# Mutating a minibinder against a YCII-related domain-containing protein from Chitinophaga terrae

Target sequence: MGPVDYNSLHHAMVFFERLKENDKRREAFYSCLEQRGKVCLRGNAQNNACEFILFFVSDHSELWELIEQDPGIQSGYCRLTDAYPVLLTATRQTASPSAIK

Starting minibinder: LSKFKLTIEEVEDALDRLEELGEIEFYFYNGNDPDAFLRLLVRPVKDEDADDDDEDAYYYTVTIQQGDDEYTLKISDAEQVKRMVRNFVRVFLQ

The two are predicted to dock like this:
């Protein structure tokens, strides 16, 4: 296995805060990104005030382009509260937590 | 033993002691569904390839699990780990 190429394939954690009610265009936007493999995982609180998204992008430019195209950002319905690159080292699809509740 | 959430102070205290504790596991619940949670497992890893007796060399892994999906991230900076955990606390406790 070769060294990780920080400049060519990147994951990023991005956090948003909702300032106004949901935008239906935003849900369609992220559903499309999930289908395209650009969003790996997303989740939000019960009250939907805050949200996280794990992106899979080719570089910083793609990340910022996607954030800039986010309908919630464009409309002022949400704001970016944090974003930074992360390095993904493993994924599992069948890993069940053996410790349950 | 409480299985739900820690206060922000407890989270910060645990993270300050991460290398002593060996790992820290968080469960964040989304609303009233006890089966809808996100699990974070934070582990320090001694970087044996660093190979210098500056001693440092920890990097960190954060495993994010939600449902059947599990992603493990490598993070080199302890402050970035704290930042990420604080952000998750903000998402789920606010």
């Amino acid at each position: 296995m070769g060294p990780v190429d920080y400049n060519s394939l990147h994951h990023a954690m991005v956090f948003f805060e909702r300032l106004k009610e949901n935008d239906k265009r935003r849900e369609a936007f992220y559903s499309c990104l999930e289908q395209r493999g650009k969003v790996c995982l997303r989740g939000n609180a019960q009250n939907n005030a805050c949200e996280f998204i794990l992106f899979f992008v080719s570089d910083h430019s793609e990340l910022w382009e996607l954030i800039e195209q986010d309908p919630g950002i464009q409309s002022g319905y949400c704001r970016l509260t944090d974003a930074y690159p992360v390095l993904l080292t493993a994924t599992r699809q069948t890993a069940s937590p053996s410790a349950i509740k | 033993l409480s299985k739900f959430k820690l206060t922000i102070e407890e989270v910060e205290d645990a993270l300050d002691r991460l290398e002593e504790l060996g790992e820290i596991e968080f469960y964040f619940y989304n609303g009233n569904d006890p089966d809808a949670f996100l699990r974070l497992l934070v582990r320090p890893v001694k970087d044996e390839d660093a190979d210098d007796d500056d001693e440092d060399a920890y990097y960190y892994t954060v495993t994010i699990q939600q449902g059947d999906d599990e992603y493990t991230l490598k993070i080199s900076d302890a402050e970035q780990v704290k930042r990420m955990v604080r952000n998750f606390v903000r998402v789920f406790l606010q």

All structures and binding effects described here were predicted by computation, and none was measured.

## Trial 1: Asp35Glu + Arg39Leu + Phe92Leu

In the starting design, which was the first template, Phe92 in helix 2 rested against the target's Phe52. Asp35 and Arg39 had no consistent target contacts.

The modelled interface deteriorated. Leu92 only grazed the target's Ala45, and the binder's Val91 left the target's Asn44. Losing the aromatic pairing was the likeliest cause, though it was not tested alone.

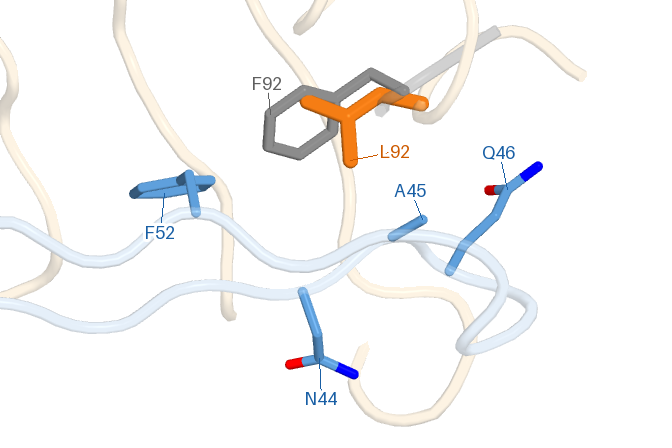
Phe92Leu with the target's Asn44, Ala45, Gln46 and Phe52, showing the old side chain in gray, the new one in orange and target residues in blue. Only one of the repeated predictions is pictured each time, with dashes for its possible hydrogen bonds; only those that persist from model to model count as bonds in the text.

## Trial 2: Asp35Ser

The binder's Asp35 sat in a loop, without a regular partner on the target.

Predicted binding was essentially unchanged. Ser35 found no partner either, suggesting that this position mattered little.

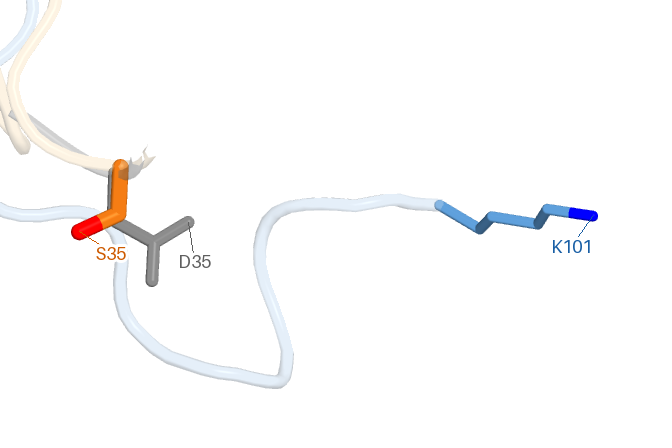
Asp35Ser with the target's Lys101.

## Trial 3: Leu38Ile + Glu70Asp + Phe88Trp

Leu38 in strand 2 touched the target's Phe52. Glu70 in strand 4 held the target's Arg92 through backbone pairing and a salt bridge, while Phe88 in helix 2 lay against the target's Met13, Phe15 and Phe52.

The model found this variant about as likely to bind as the template. All three replacements kept their partners, probably because each preserved the original chemistry.

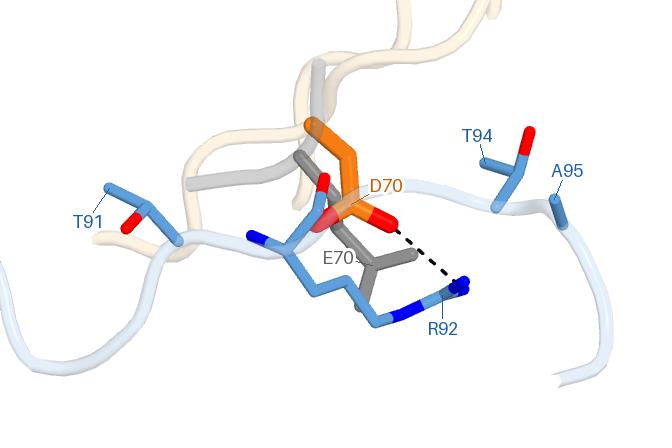
Glu70Asp with the target's Thr91, Arg92, Thr94 and Ala95.

## Trial 4: Asp68Asn + Arg83Leu + Phe88Met

Asp68, in a loop, only brushed target residues Arg92 to Thr94. Arg83 in helix 2 formed a salt bridge with the target's Asp82 and leaned on its Tyr84. Phe88 covered the target's Met13, Phe15 and Phe52.

The result was a predicted gain, and this became the template. Asn68 made a backbone hydrogen bond with the target's Thr94, Leu83 kept only Tyr84, and Met88 retained all three partners. Longer backbone pairing or a better hydrophobic fit may have outweighed the loss of the salt bridges from binder positions 70 and 83.

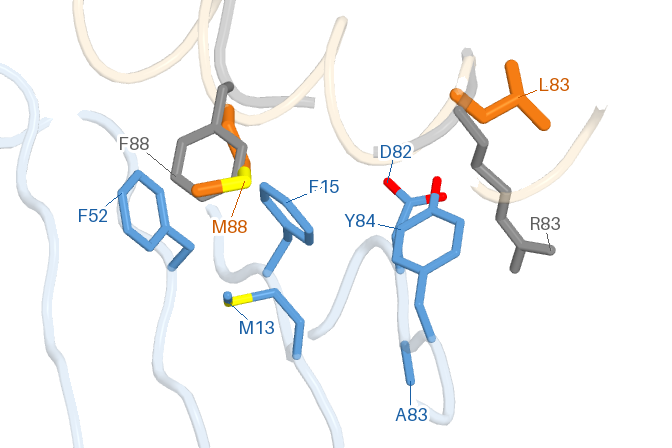
Phe88Met and Arg83Leu with the target's Met13, Phe15, Phe52, Asp82 and Tyr84.

## Trial 5: Met88Phe

This reversion replaced the methionine lying against the target's Met13, Phe15 and Phe52.

It was predicted to impair binding, so Met88 stayed. Phe88 touched the same residues, but the binder's Val91 lost the target's Phe52. This isolated a benefit of methionine in this template, perhaps because a flexible chain fitted the patch while leaving room for its neighbours.

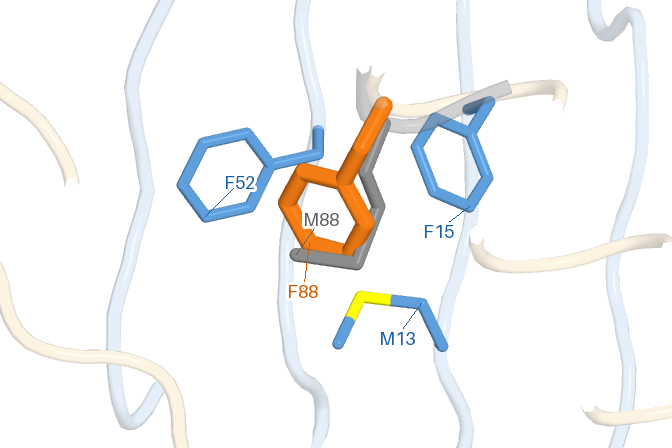
Met88Phe with the target's Met13, Phe15 and Phe52.

## Trial 6: Leu73Ile + Leu83Asp

Leu73 in strand 4 nestled against the target's Val86 and Leu88, and Leu83 touched the target's Tyr84.

Expected affinity held steady. Ile73 kept both hydrophobic contacts. Asp83 hydrogen-bonded to Tyr84 but sat near the target's negatively charged Asp82, effects that may have cancelled.

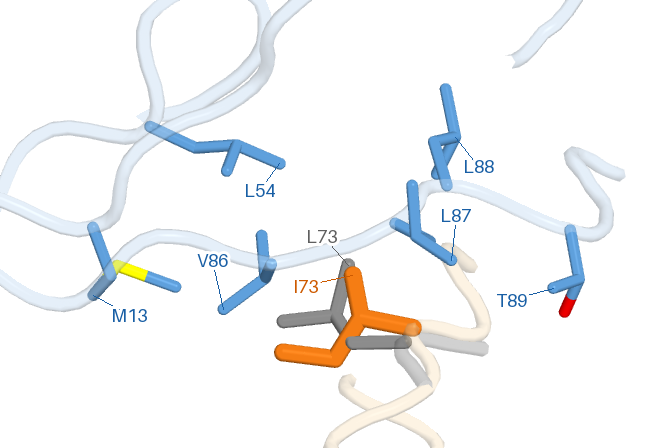
Leu73Ile with the target's Met13, Leu54, Val86 and Leu88.

## Trial 7: Gln66Met + Glu70Ser

Gln66 in strand 3 lightly touched target residues Leu41 to Gly43. Glu70 lay along the target's Arg92 and paired with its backbone.

There was no clear predicted gain or loss. Met66 reached the target's Arg42, Gly43 and Phe52, while Ser70 kept only the backbone bond. The new packing may have offset the lost side-chain contact.

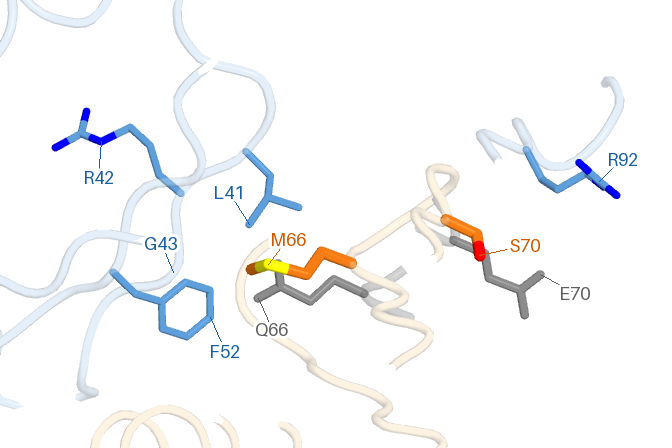
Gln66Met and Glu70Ser with the target's Leu41, Arg42, Gly43, Phe52 and Arg92.

## Trial 8: Asn68Arg

The binder's Asn68 touched the target's Thr94 and bonded to it backbone to backbone.

The modelled interface was about as good as before. Arg68 lost the packing but kept the hydrogen bond, suggesting that the main chain mattered more than the side chain here.

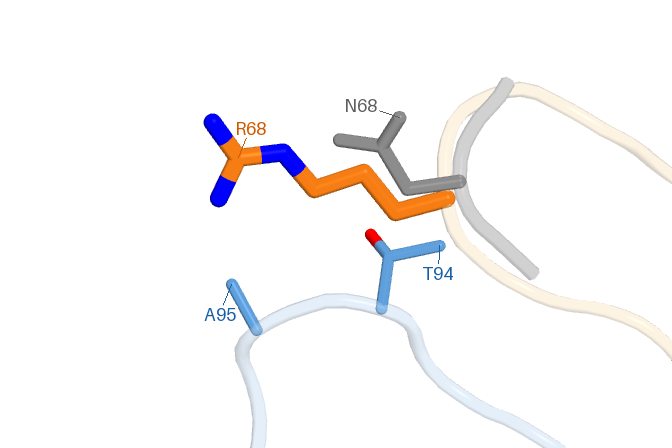
Asn68Arg with the target's Thr94 and Ala95.

## Trial 9: Leu73Ala + Lys74Ile

Leu73 contacted the target's Val86 and Leu88. Beside it, Lys74 paired with the backbone of the target's Leu87 and lay across Leu87 and Thr89.

A large predicted loss followed, and the binder could not be placed reliably. Alanine probably left a hydrophobic gap beside the paired strands, although Ile74 may have contributed.

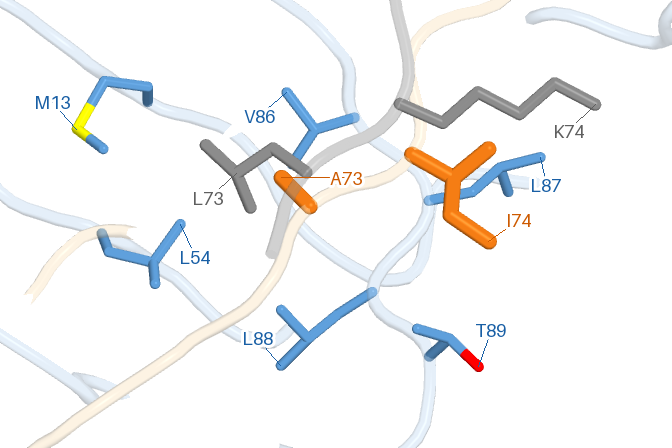
Leu73Ala and Lys74Ile with the target's Val86, Leu87, Leu88 and Thr89.

## Trial 10: Asp47Tyr + Asp69Gln

The binder's Asp47 lay in a loop with no lasting target contact, and Asp69 in strand 4 skimmed the target's Arg92 and Gln93.

The pair was expected to enhance affinity and was carried forward. Neither new residue gained a contact. The binder's Glu70 recovered its salt bridge with the target's Arg92, but that had also happened in trials 5, 6 and 8, so the contacts did not explain the gain.

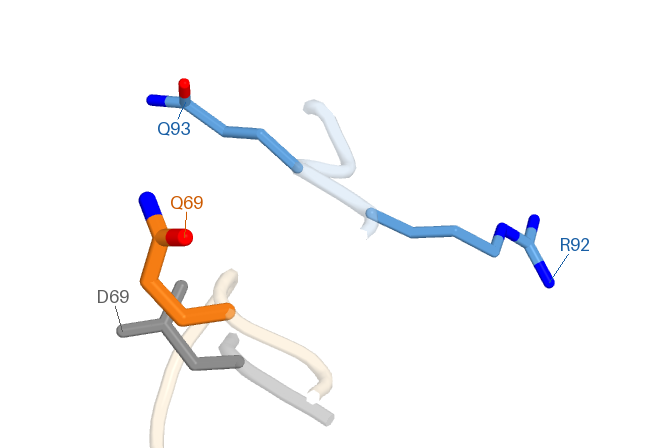
Asp69Gln with the target's Arg92 and Gln93.

## Trial 11: Ile75Asn + Gln80Tyr

Ile75 in strand 4 sat against the target's Val86, and Gln80 in helix 2 started out against the target's Tyr84.

The modelled interface deteriorated sharply. Tyr80 touched the target's Tyr84 and Pro85, but Asn75 left Val86 and scarcely reached Pro85. A polar amide was probably a poor substitute for hydrophobic packing, though tyrosine's bulk could also have hurt.

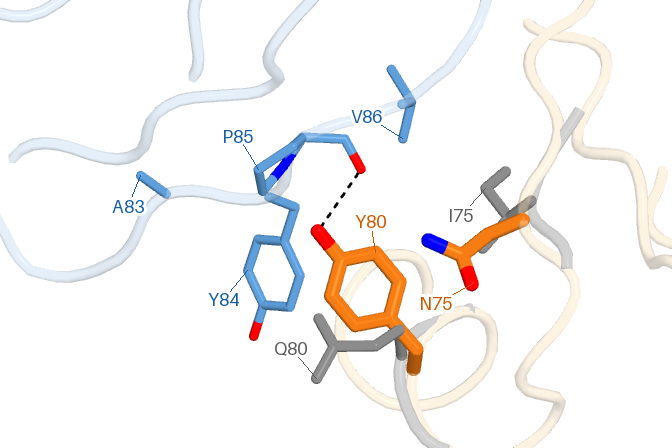
Gln80Tyr and Ile75Asn with the target's Ala83, Tyr84, Pro85 and Val86.

## Trial 12: Tyr71Arg + Leu73Ala + Lys74Glu

Tyr71 in strand 4 hydrogen-bonded to the backbone of the target's Cys40 and touched Cys40, Leu41, Leu88 and Thr91. Leu73 and Lys74 together covered target residues Val86 to Thr89.

By the model, this variant was far less likely to bind, and no dependable arrangement emerged. It shared Ala73 with trial 9, adding to the suspicion on that mutation, but arginine's charge on a largely nonpolar patch or the charge reversal at 74 could also have been responsible.

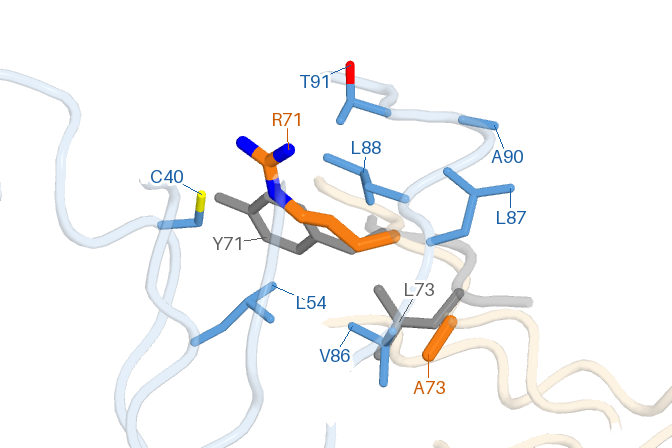
Tyr71Arg and Leu73Ala, laid onto the template's pose, with the target's Cys40, Leu54, Val86, Leu88 and Thr91.

## Trial 13: Asn87Val + Val91Glu

In helix 2, Asn87 touched the target's Phe15 and hydrogen-bonded to its Tyr84. Val91 sat among the target's Phe15, Asn44, Ala45, Cys50, Glu51 and Phe52.

These mutations were expected to reduce affinity greatly, and the complex had no trustworthy model. Valine could not supply asparagine's side-chain hydrogen bond, and glutamate may have been too long for its crowded site. Their effects could not be separated.

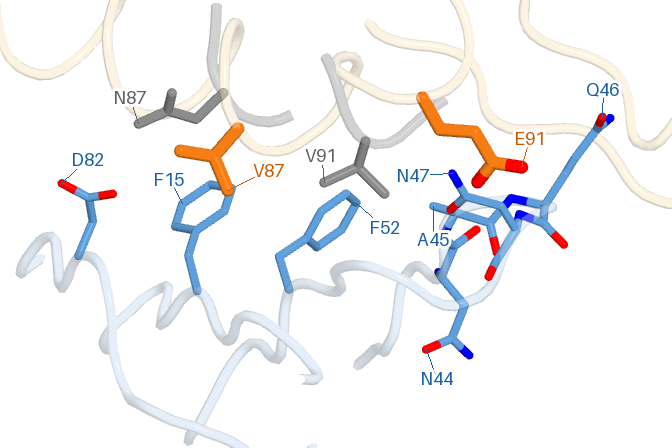
Val91Glu and Asn87Val, laid onto the template's pose, with the target's Phe15, Asn44, Ala45, Phe52 and Asp82.

## Trial 14: Leu73Asp + Leu83Met

Leu73 lay against the target's Val86 and Leu88, and Leu83 against the target's Tyr84.

The predicted loss was severe, leaving the binder's placement uncertain. Since position 83 had already accommodated quite different residues, burying a charge at 73 was the more plausible cause.

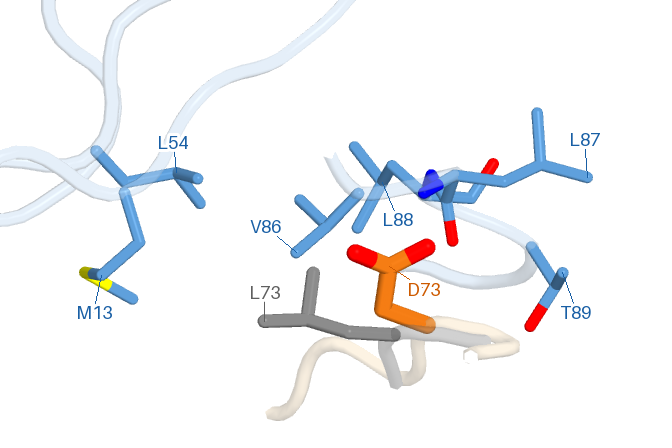
Leu73Asp, laid onto the template's pose, with the target's Met13, Leu54, Val86 and Leu88.

## Trial 15: Leu73Met + Val91Ile

Leu73 again faced the target's Val86 and Leu88, while Val91 occupied the site around the target's Phe15, Asn44 and Phe52.

This was predicted to impair binding heavily. Ile91 kept valine's contacts, and Met73 extended to the target's Met13 and Leu54. Meanwhile, the binder's Met84 lost the target's Val86, and its Met88 lost Met13. Either larger side chain may have crowded helix 2 out of position.

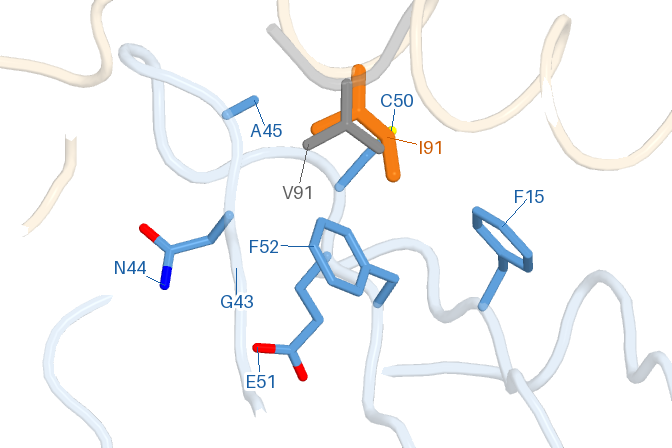
Val91Ile with the target's Phe15, Asn44, Ala45, Cys50, Glu51 and Phe52.

## Trial 16: Val91Asp

The binder's Val91 touched the target's Phe15, Asn44, Ala45 and Cys50 to Phe52.

Predicted binding barely moved, and valine stayed. In an altered pose, Asp91 touched the target's Asn48 and hydrogen-bonded to the backbone of Ala49 and Cys50. These bonds apparently compensated for the lost packing, so negative charge alone was unlikely to explain trial 13.

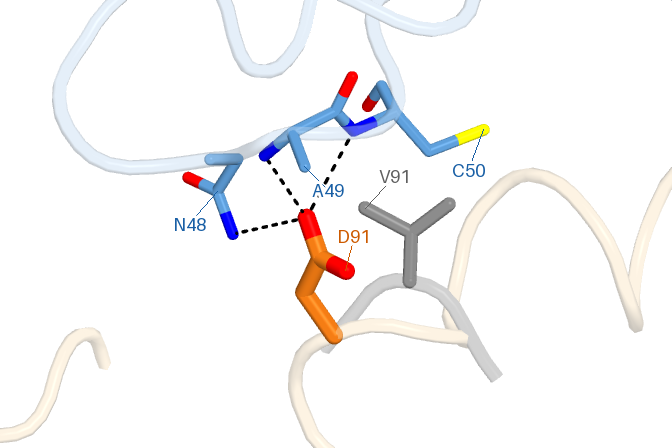
Val91Asp, with the old binder laid onto the new pose, beside the target's Asn48, Ala49 and Cys50.

## Trial 17: Tyr71Leu

Tyr71 lay against the target's Cys40, Leu41, Leu88 and Thr91, with a hydrogen bond to the Cys40 backbone.

The modelled interface improved, and the mutation was kept. Leu71 gave up Cys40 but held the other three. The binder's Arg90 and Val91 gained backbone hydrogen bonds to the target's Asn48, and its Asn32 bonded to the target's Gln46. The smaller hydrophobic residue may have let the binder settle more comfortably.

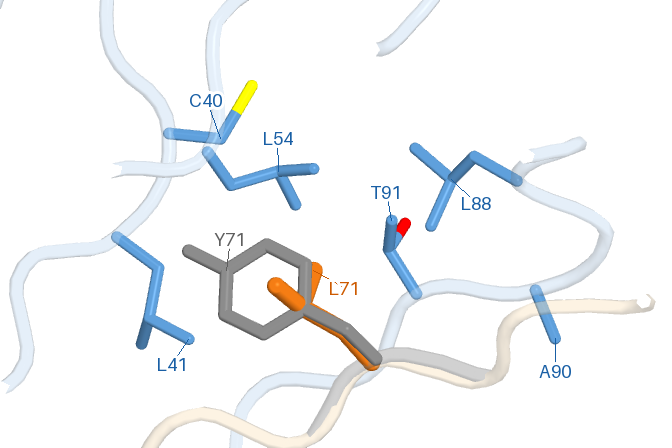
Tyr71Leu with the target's Cys40, Leu41, Leu88 and Thr91.

## What this target wants from a binder

Trial 17 gave the best design, predicted to bind far better than the start. It carried Asp47Tyr + Asp68Asn + Asp69Gln + Tyr71Leu + Arg83Leu + Phe88Met.

Final sequence: LSKFKLTIEEVEDALDRLEELGEIEFYFYNGNDPDAFLRLLVRPVKYEDADDDDEDAYYYTVTIQQGNQELTLKISDAEQVKLMVRNMVRVFLQ

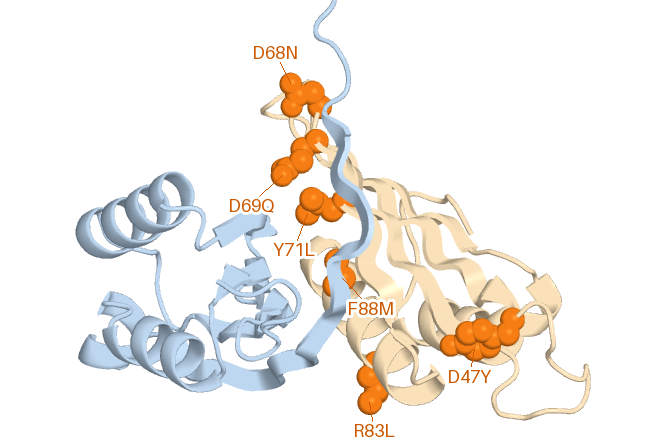
The final complex, with the target in pale blue, the binder in pale orange and the mutated side chains as orange spheres.

The predictions favored backbone pairing from binder positions 68, 70, 72 and 74 to the target's Leu87 to Thr94 stretch, with latitude in the side chains at 68 and 70. Alongside it, they favored medium-sized aliphatic residues facing the target's Leu41, Val86 and Leu88: leucine at 71, leucine or isoleucine at 73, and isoleucine at 75.

On helix 2, they favored methionine over phenylalanine at 88, against the target's Met13, Phe15 and Phe52, and retaining Met84, a hydrogen-bonding Asn87 and an aromatic Phe92. Position 91 accepted valine or aspartate, while 83 was permissive.

The predictions argued against shrinking, lengthening or charging 73, putting arginine at 71 or asparagine at 75, and enlarging 91, although each warning came from combined mutations. Extra contacts or salt bridges alone did not reliably bring a predicted gain.